Student: The target is a single-stranded DNA-binding protein from Pasteurellaceae, with this sequence: MKDLSNYLLKVEILPDSKVVERSGVSEKTGKEWHIKTQQAYIHLGKPYPSEFKIKVPDGSEPYPEGFYYLHPLSFKVSSYLDNIQLNDIVLIPVDEY

The starting minibinder is: MDFDAIYALGEKFAQGNQAFKDAFNITVDKLKADDSATDDQAFSKTEAVQLRYRAGNLEAMRAFKREFLRILQ

Modelled complex:
Amino acid sequence: MKDLSNYLLKVEILPDSKVVERSGVSEKTGKEWHIKTQQAYIHLGKPYPSEFKIKVPDGSEPYPEGFYYLHPLSFKVSSYLDNIQLNDIVLIPVDEY
Amino acid sequence: MDFDAIYALGEKFAQGNQAFKDAFNITVDKLKADDSATDDQAFSKTEAVQLRYRAGNLEAMRAFKREFLRILQ
Repeated sequence: MKDLSNYLLKVEILPDSKVVERSGVSEKTGKEWHIKTQQAYIHLGKPYPSEFKIKVPDGSEPYPEGFYYLHPLSFKVSSYLDNIQLNDIVLIPVDEY
Repeated sequence: MDFDAIYALGEKFAQGNQAFKDAFNITVDKLKADDSATDDQAFSKTEAVQLRYRAGNLEAMRAFKREFLRILQ
């Protein structure tokens, strides 16, 4: 039987994955803005995983270290050109729950 | 489907986190408005809110799943 897990988009959060927070004030609107991101790694079939960043919403916790799959709800179909686009990223733990 | 129970479950798991509560309630609002929504879709979409806001906490995810499935019975 083929092991379909080899075709899933695997994501790793390493023990030393950084959580970076940036903030400022818009000169044009005067509104405060802030962005919080978490470093992660995705396996795209290359010899080494590729680094990318996951947005950490306000009031949410960053993902703890571990192994995940990219959840299908991380994607959307654009209403503009019917293209598949990345939505807000959601990870699902590899461990059963 | 008992949407009132699902809303109450979201309130319980929000633990005072307003951003979570808003996202969860919007998700349930959309499920309630969708005549074709299945039990599996209701679970997976509310689960995704948990995953996004309570990321990787396996104990919390197990508790949420257990309680959600009881609502569907």

Tutor: However plausible they seem, all the structures and binding effects here are computed, not measured.

Student: The first variant makes the binder substitutions A55Y, M61A and R62M. Loop residue A55 rests on the target's Y63. In helix 4, M61 and R62 lie against the target's Y97, and R62 hydrogen-bonds to its E96 backbone. How would you characterise the effect?

Tutor: Binding is predicted to suffer, and the variant cannot be placed reliably. Trimming M61 and removing R62's hydrogen-bonding group may loosen helix 4, but the bulky tyrosine could also be responsible.

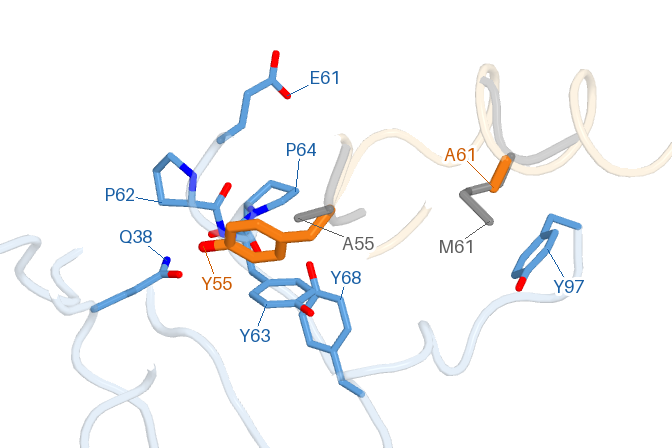
A55Y and M61A overlaid on the earlier pose near target Y63 and Y97, with old side chains gray, new ones orange and target residues blue. The close-ups each come from a single predicted structure, whose polar contacts are dashed; the text counts only contacts that most of the models share.

Student: Next come L51Y, Y53V and R62A. In helix 3, L51 touches the target's V90 and I92 and makes a backbone hydrogen bond to its Y63, while Y53 covers its P57 and S60. My colleague expects poorer binding than the incumbent, our best design so far. Is that so?

Tutor: Yes, far poorer in the prediction, with no dependable pose. Three contact residues change together, so none can be blamed alone.

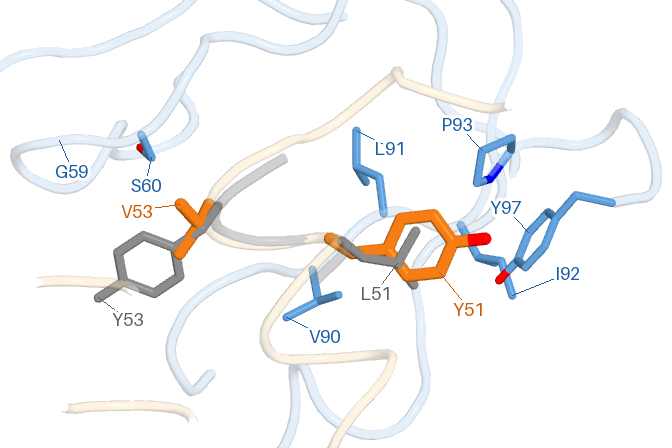
L51Y and Y53V overlaid on the earlier pose near target S60, V90 and I92.

Student: Is binding lost with K45H, Y53K and M61I? K45 only grazes the target's L73, while Y53 lies on its P57 and S60, and M61 on its Y97.

Tutor: Yes, predicted binding declines steeply and the placement is uncertain. Lysine may poorly replace an aromatic ring against proline, though the other substitutions could contribute.

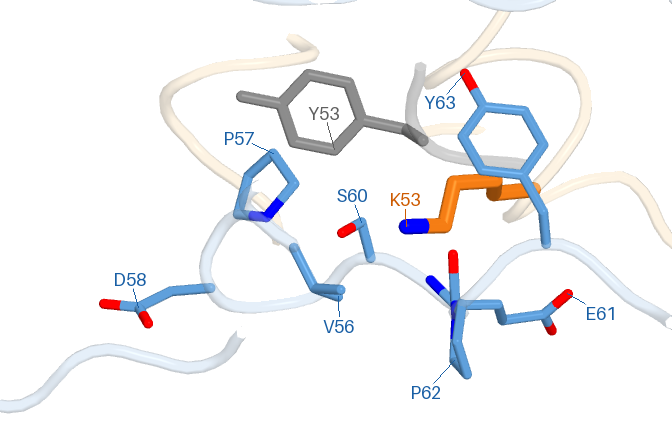
Y53K overlaid on the earlier pose near target P57 and S60.

Student: Characterise Y7R, A19H and A55P. Y7 in helix 1 has no lasting target contact, A19 in helix 2 brushes the target's D58, and A55 rests on its Y63.

Tutor: Predicted binding improves greatly, making this the incumbent. R7 still has no steady contact, H19 meets the target's D58 and G59, and P55 lies along its E61, P62 and Y63. Binder A48 now touches the target's V90, and R52 hydrogen-bonds to its K55 and E61 backbones. E47 loses the target's Y97, and L51 loses its bond to Y63. Proline may stiffen the loop while histidine adds contact surface, but the credit cannot be divided.

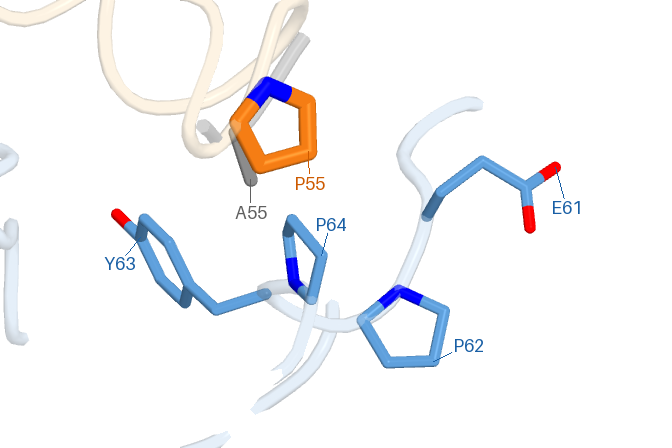
A55P beside target E61, P62 and Y63.

Student: G56, in the same binder loop, lightly touches the target's Y63, P64, Y68 and P93. Is my colleague right that G56P binds more poorly?

Tutor: Yes, it is predicted to be much weaker, with no convincing pose. The turn may need a backbone shape open to glycine but not proline, or may lack room for the ring.

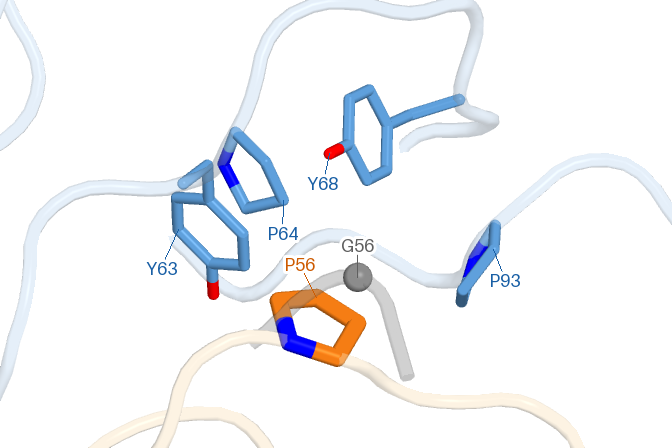
G56P near target Y63, P64, Y68 and P93.

Student: Is binding lost with P55I, replacing the proline that lines the target's E61 to Y63?

Tutor: Yes, computed binding falls sharply, and no reliable arrangement emerges. Isoleucine is also nonpolar, so proline's shape or backbone restraint probably matters more than greasiness.

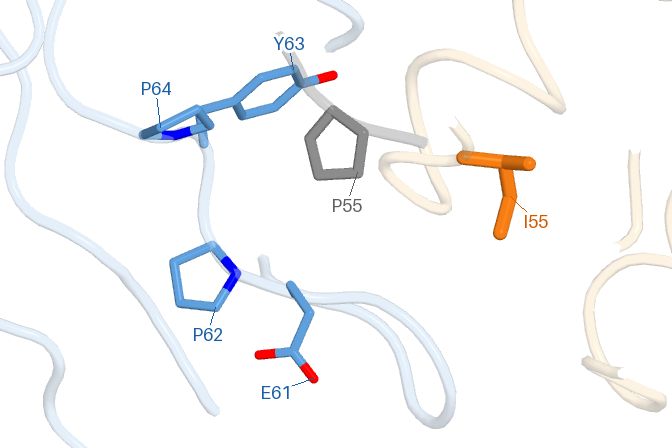
P55I overlaid on the earlier pose beside target E61, P62 and Y63.

Student: What does P55Y do against that same target stretch?

Tutor: Predicted binding suffers badly, and the pose is unresolved. Tyrosine offers more surface but, like isoleucine, lacks the compact ring that appears to set this loop.

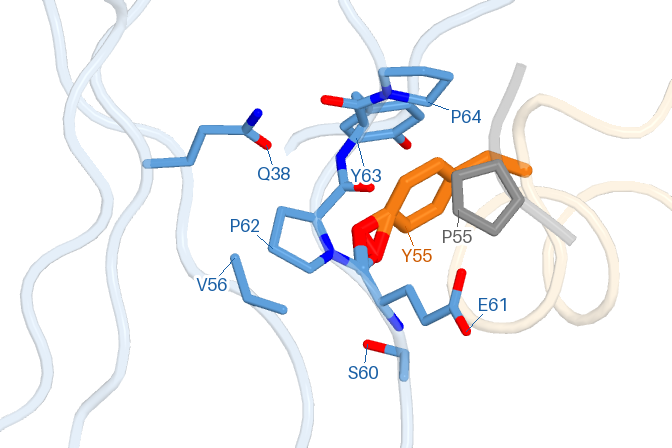
P55Y near target E61, P62, Y63 and P64.

Student: Consider L51R, R52K and P55G. L51 sits on the target's V90 and I92, and P55 on its E61 to Y63. R52 touches its P57 and Y63 and bonds to its K55 and E61 backbones. My colleague expects weaker binding. Your opinion?

Tutor: The prediction agrees, by a wide margin, and gives no trustworthy pose. A charge on a nonpolar patch, lysine's more limited hydrogen bonding and a floppier loop could each contribute.

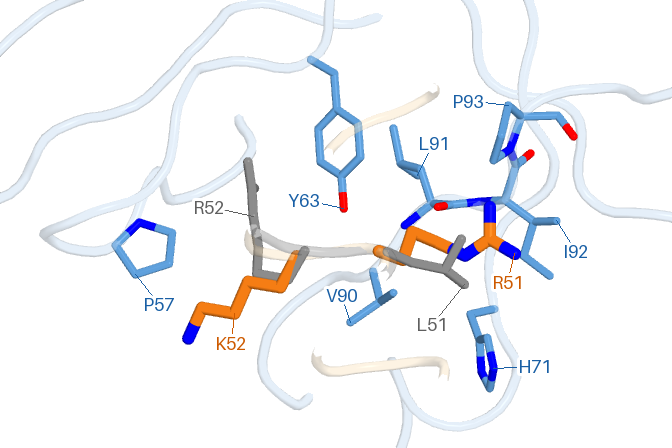
R52K and L51R overlaid on the earlier pose near target P57, Y63, V90 and I92.

Student: Is binding lost with L51E, P55G and L58A? Alongside the same L51 and P55 contacts, L58 in helix 4 leans on the target's P93 and D95.

Tutor: Yes, modelled binding drops heavily, leaving the placement in doubt. Each substitution removes nonpolar surface, a plausible cost, although their effects are not separated.

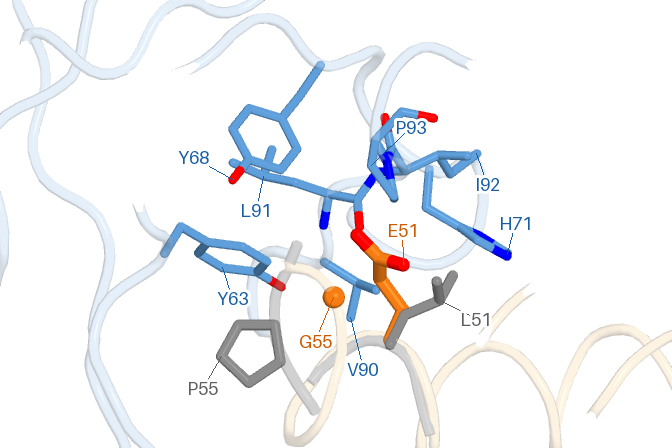
L51E and P55G overlaid on the earlier pose near target Y63, V90 and I92.

Student: Characterise L58Q alone, at that contact with the target's P93 and D95.

Tutor: Binding is expected to suffer greatly, and the binder finds no settled position. Glutamine is similar in size, so its polar amide is probably a poor partner for the target's proline ring.

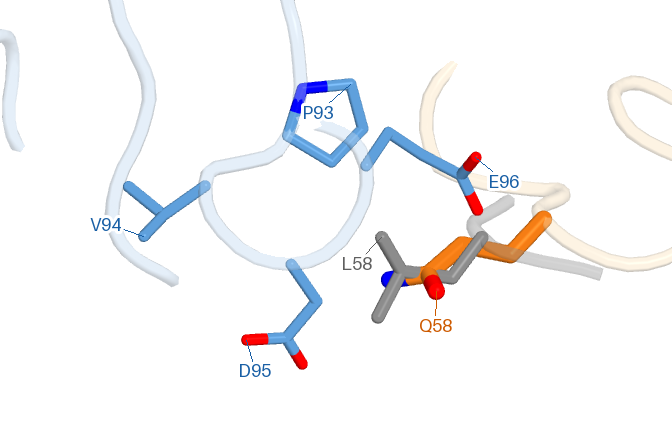
L58Q beside target P93, V94 and D95.

Student: And L51Q, replacing the leucine on the target's V90 and I92? My colleague thinks it binds more poorly.

Tutor: Your colleague matches the prediction: binding is far weaker and the pose unreliable. Covering those hydrocarbon side chains with an amide likely costs it water without supplying hydrogen bonds. That fits the earlier charged replacements too.

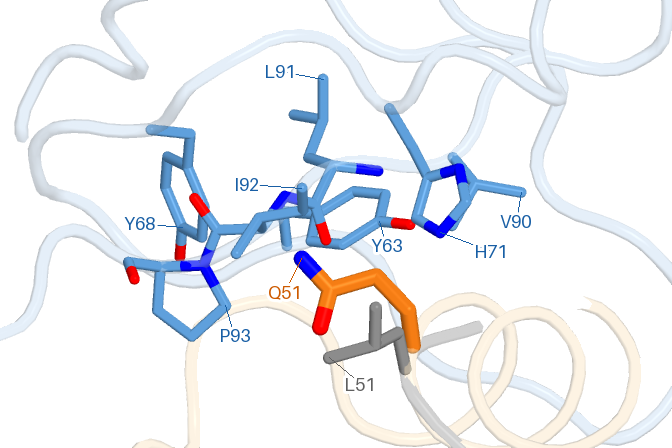
L51Q overlaid on the earlier pose near target V90 and I92.

Student: S44 in helix 3 just skims the target's H71 and L73. Is binding lost with S44L?

Tutor: No, predicted binding is gained, and this becomes the incumbent. L44 settles against the target's H71, which L51 now touches too. Leucine probably fills space that serine left open, extending the nonpolar face of helix 3.

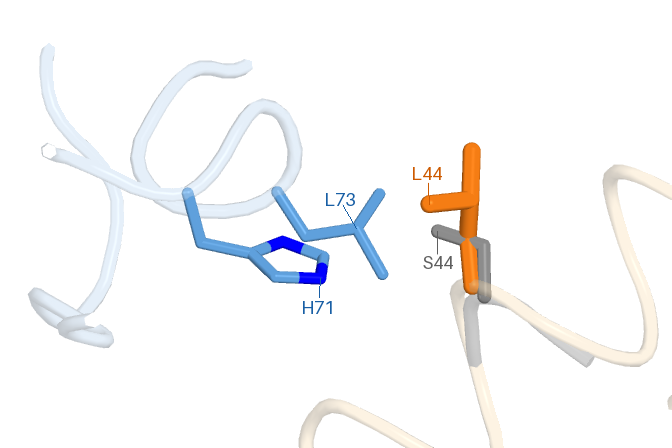
S44L beside target H71 and L73.

Student: How do H19G, R52I and P55F fare? H19 touches the target's D58 and G59. R52 lies on its P57 and Y63 and bonds to its E61 backbone, and P55 lines its E61 to Y63.

Tutor: Predicted binding suffers severely, with no clear pose. All three grip one target loop, and losing histidine's surface, arginine's hydrogen bond or proline's rigidity might each release it.

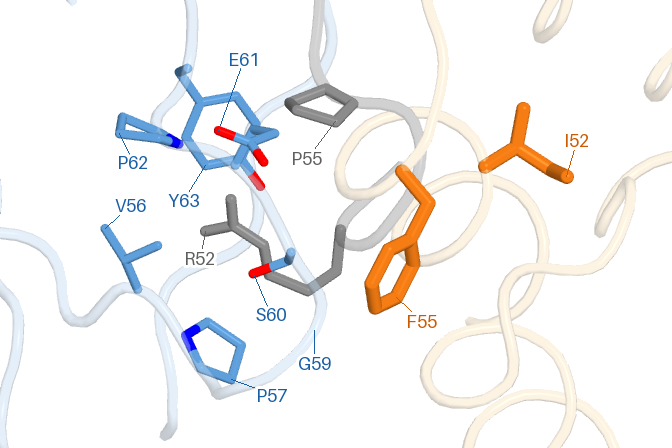
R52I and P55F overlaid on the earlier pose near target P57, E61, P62 and Y63.

Student: L44 now rests on the target's H71. Is L44F the poorer binder, as my colleague thinks?

Tutor: Yes, much poorer by prediction, even though F44 reaches the target's H71 and L73. R52 gains a backbone hydrogen bond to the target's S60 and contact with its V90, and Y53 meets its P57. However, L51 loses the target's I92, and R52 loses its Y63 contact and E61 bond. The larger ring seems to shift helix 3, sacrificing better contacts farther along.

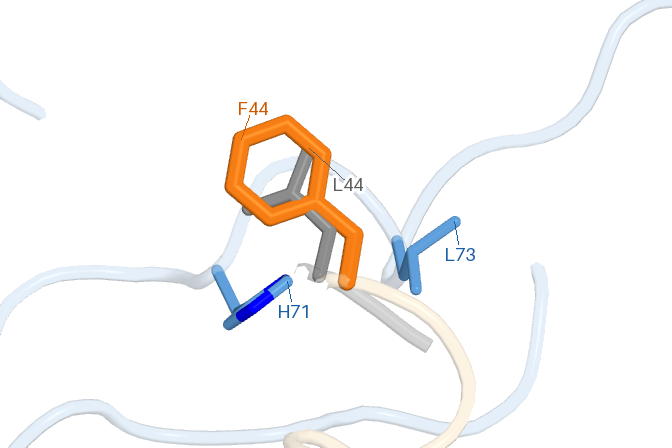
L44F beside target H71 and L73.

Student: Is binding lost with K45G, A48V and R52Y? K45 lies on the target's L73 and A48 on its V90, while R52 holds its P57, E61 and Y63.

Tutor: Yes, a large decline is predicted, without a credible pose. Glycine may weaken the helix, valine may crowd a tight spot, and tyrosine cannot copy arginine's bonding. Any of these might dominate.

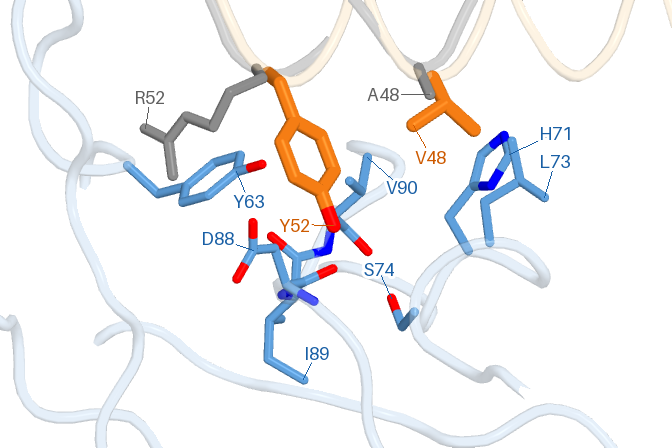
R52Y and A48V overlaid on the earlier pose near target Y63, L73 and V90.

Student: Characterise L51W, given that the leucine now touches the target's H71, V90 and I92.

Tutor: Computed binding suffers greatly. W51 keeps the target's V90 and I92 but trades its H71 for P93. Y53 gains the target's P57, while R52 loses its E61 bond and Y63 contact, and L58 loses its V94. Tryptophan seems too bulky, suggesting that this site selects for size as well as nonpolar character.

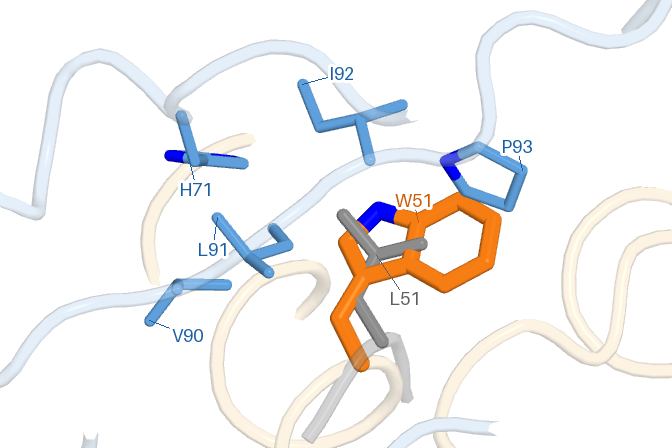
L51W near target H71, V90, I92 and P93.

Student: E47 in helix 3 hydrogen-bonds to the target's H71 in the incumbent. My colleague expects E47P to bind more poorly. Do you?

Tutor: Yes, predicted binding is far weaker, and the placement is doubtful. Proline removes that bond and tends to disrupt a helix, so this does not show that glutamate itself is essential.

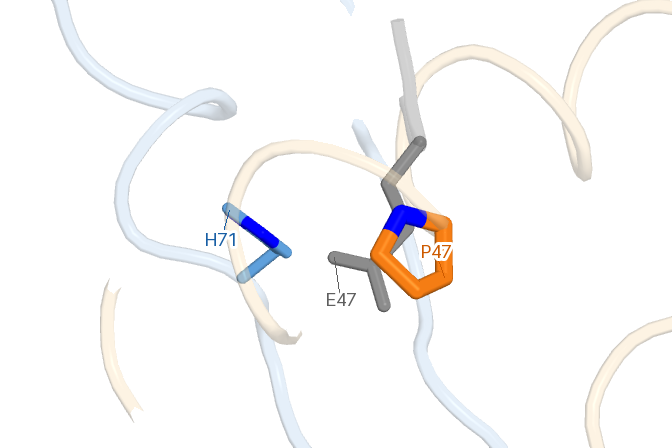
E47P beside target H71.

Student: Is binding lost with A48P, L51Y and R52E? A48 touches the target's V90, L51 its H71, V90 and I92, and R52 its P57, E61 and Y63.

Tutor: Yes, the predicted loss is large, with no secure pose. A proline within the helix, a bulkier ring and a reversed charge are all plausible causes.

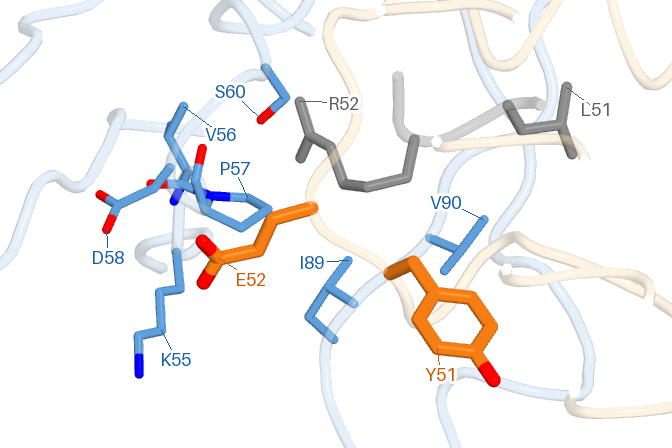
R52E and L51Y overlaid on the earlier pose near target P57, D58 and V90.

Student: Which design is best overall?

Tutor: The one carrying Y7R, A19H, S44L and A55P. It has a confidently modelled interface and is predicted to bind far better than the start: MDFDAIRALGEKFAQGNQHFKDAFNITVDKLKADDSATDDQAFLKTEAVQLRYRPGNLEAMRAFKREFLRILQ

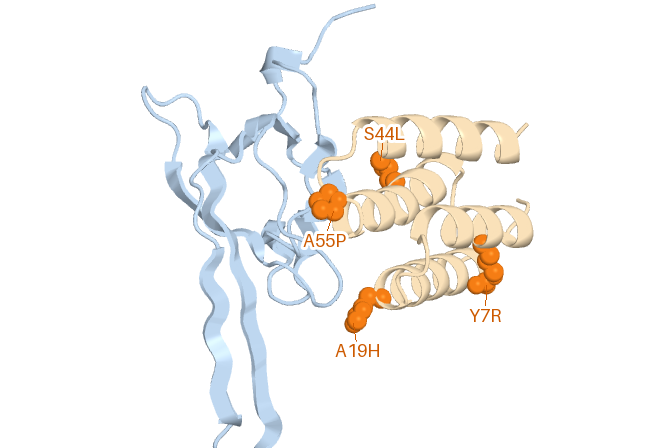
The final complex, with the target pale blue, the binder pale orange and side chains that differ from the start as orange spheres.

Student: What does this target want from a binder?

Tutor: The predictions favor medium-sized nonpolar side chains on the target's H71 and its V90 to V94 stretch. That means binder L44 on H71, L51 across H71, V90 and I92, and L58 on P93 and V94. Around them, binder A48 meets the target's V90, K45 its L73 and M61 its P93.

Along the target's P57 to Y63 loop, they favor binder P55 followed by G56. H19 and Y53 add ring surfaces, while N17 and R52 hydrogen-bond to the target's G59 and E61 backbones. Binder E47 also bonds to the target's H71, and R62 forms a salt bridge with its D95. Support is firmest at binder positions 44, 51, 55, 56 and 58, where single substitutions point to the side chain needed.

The predictions argue against polar replacements at 51 or 58, large aromatics at 44 or 51, isoleucine or tyrosine at 55, and proline at 47 or 56. Added bulk appears useful only where it fills a gap without displacing the neighbouring contacts.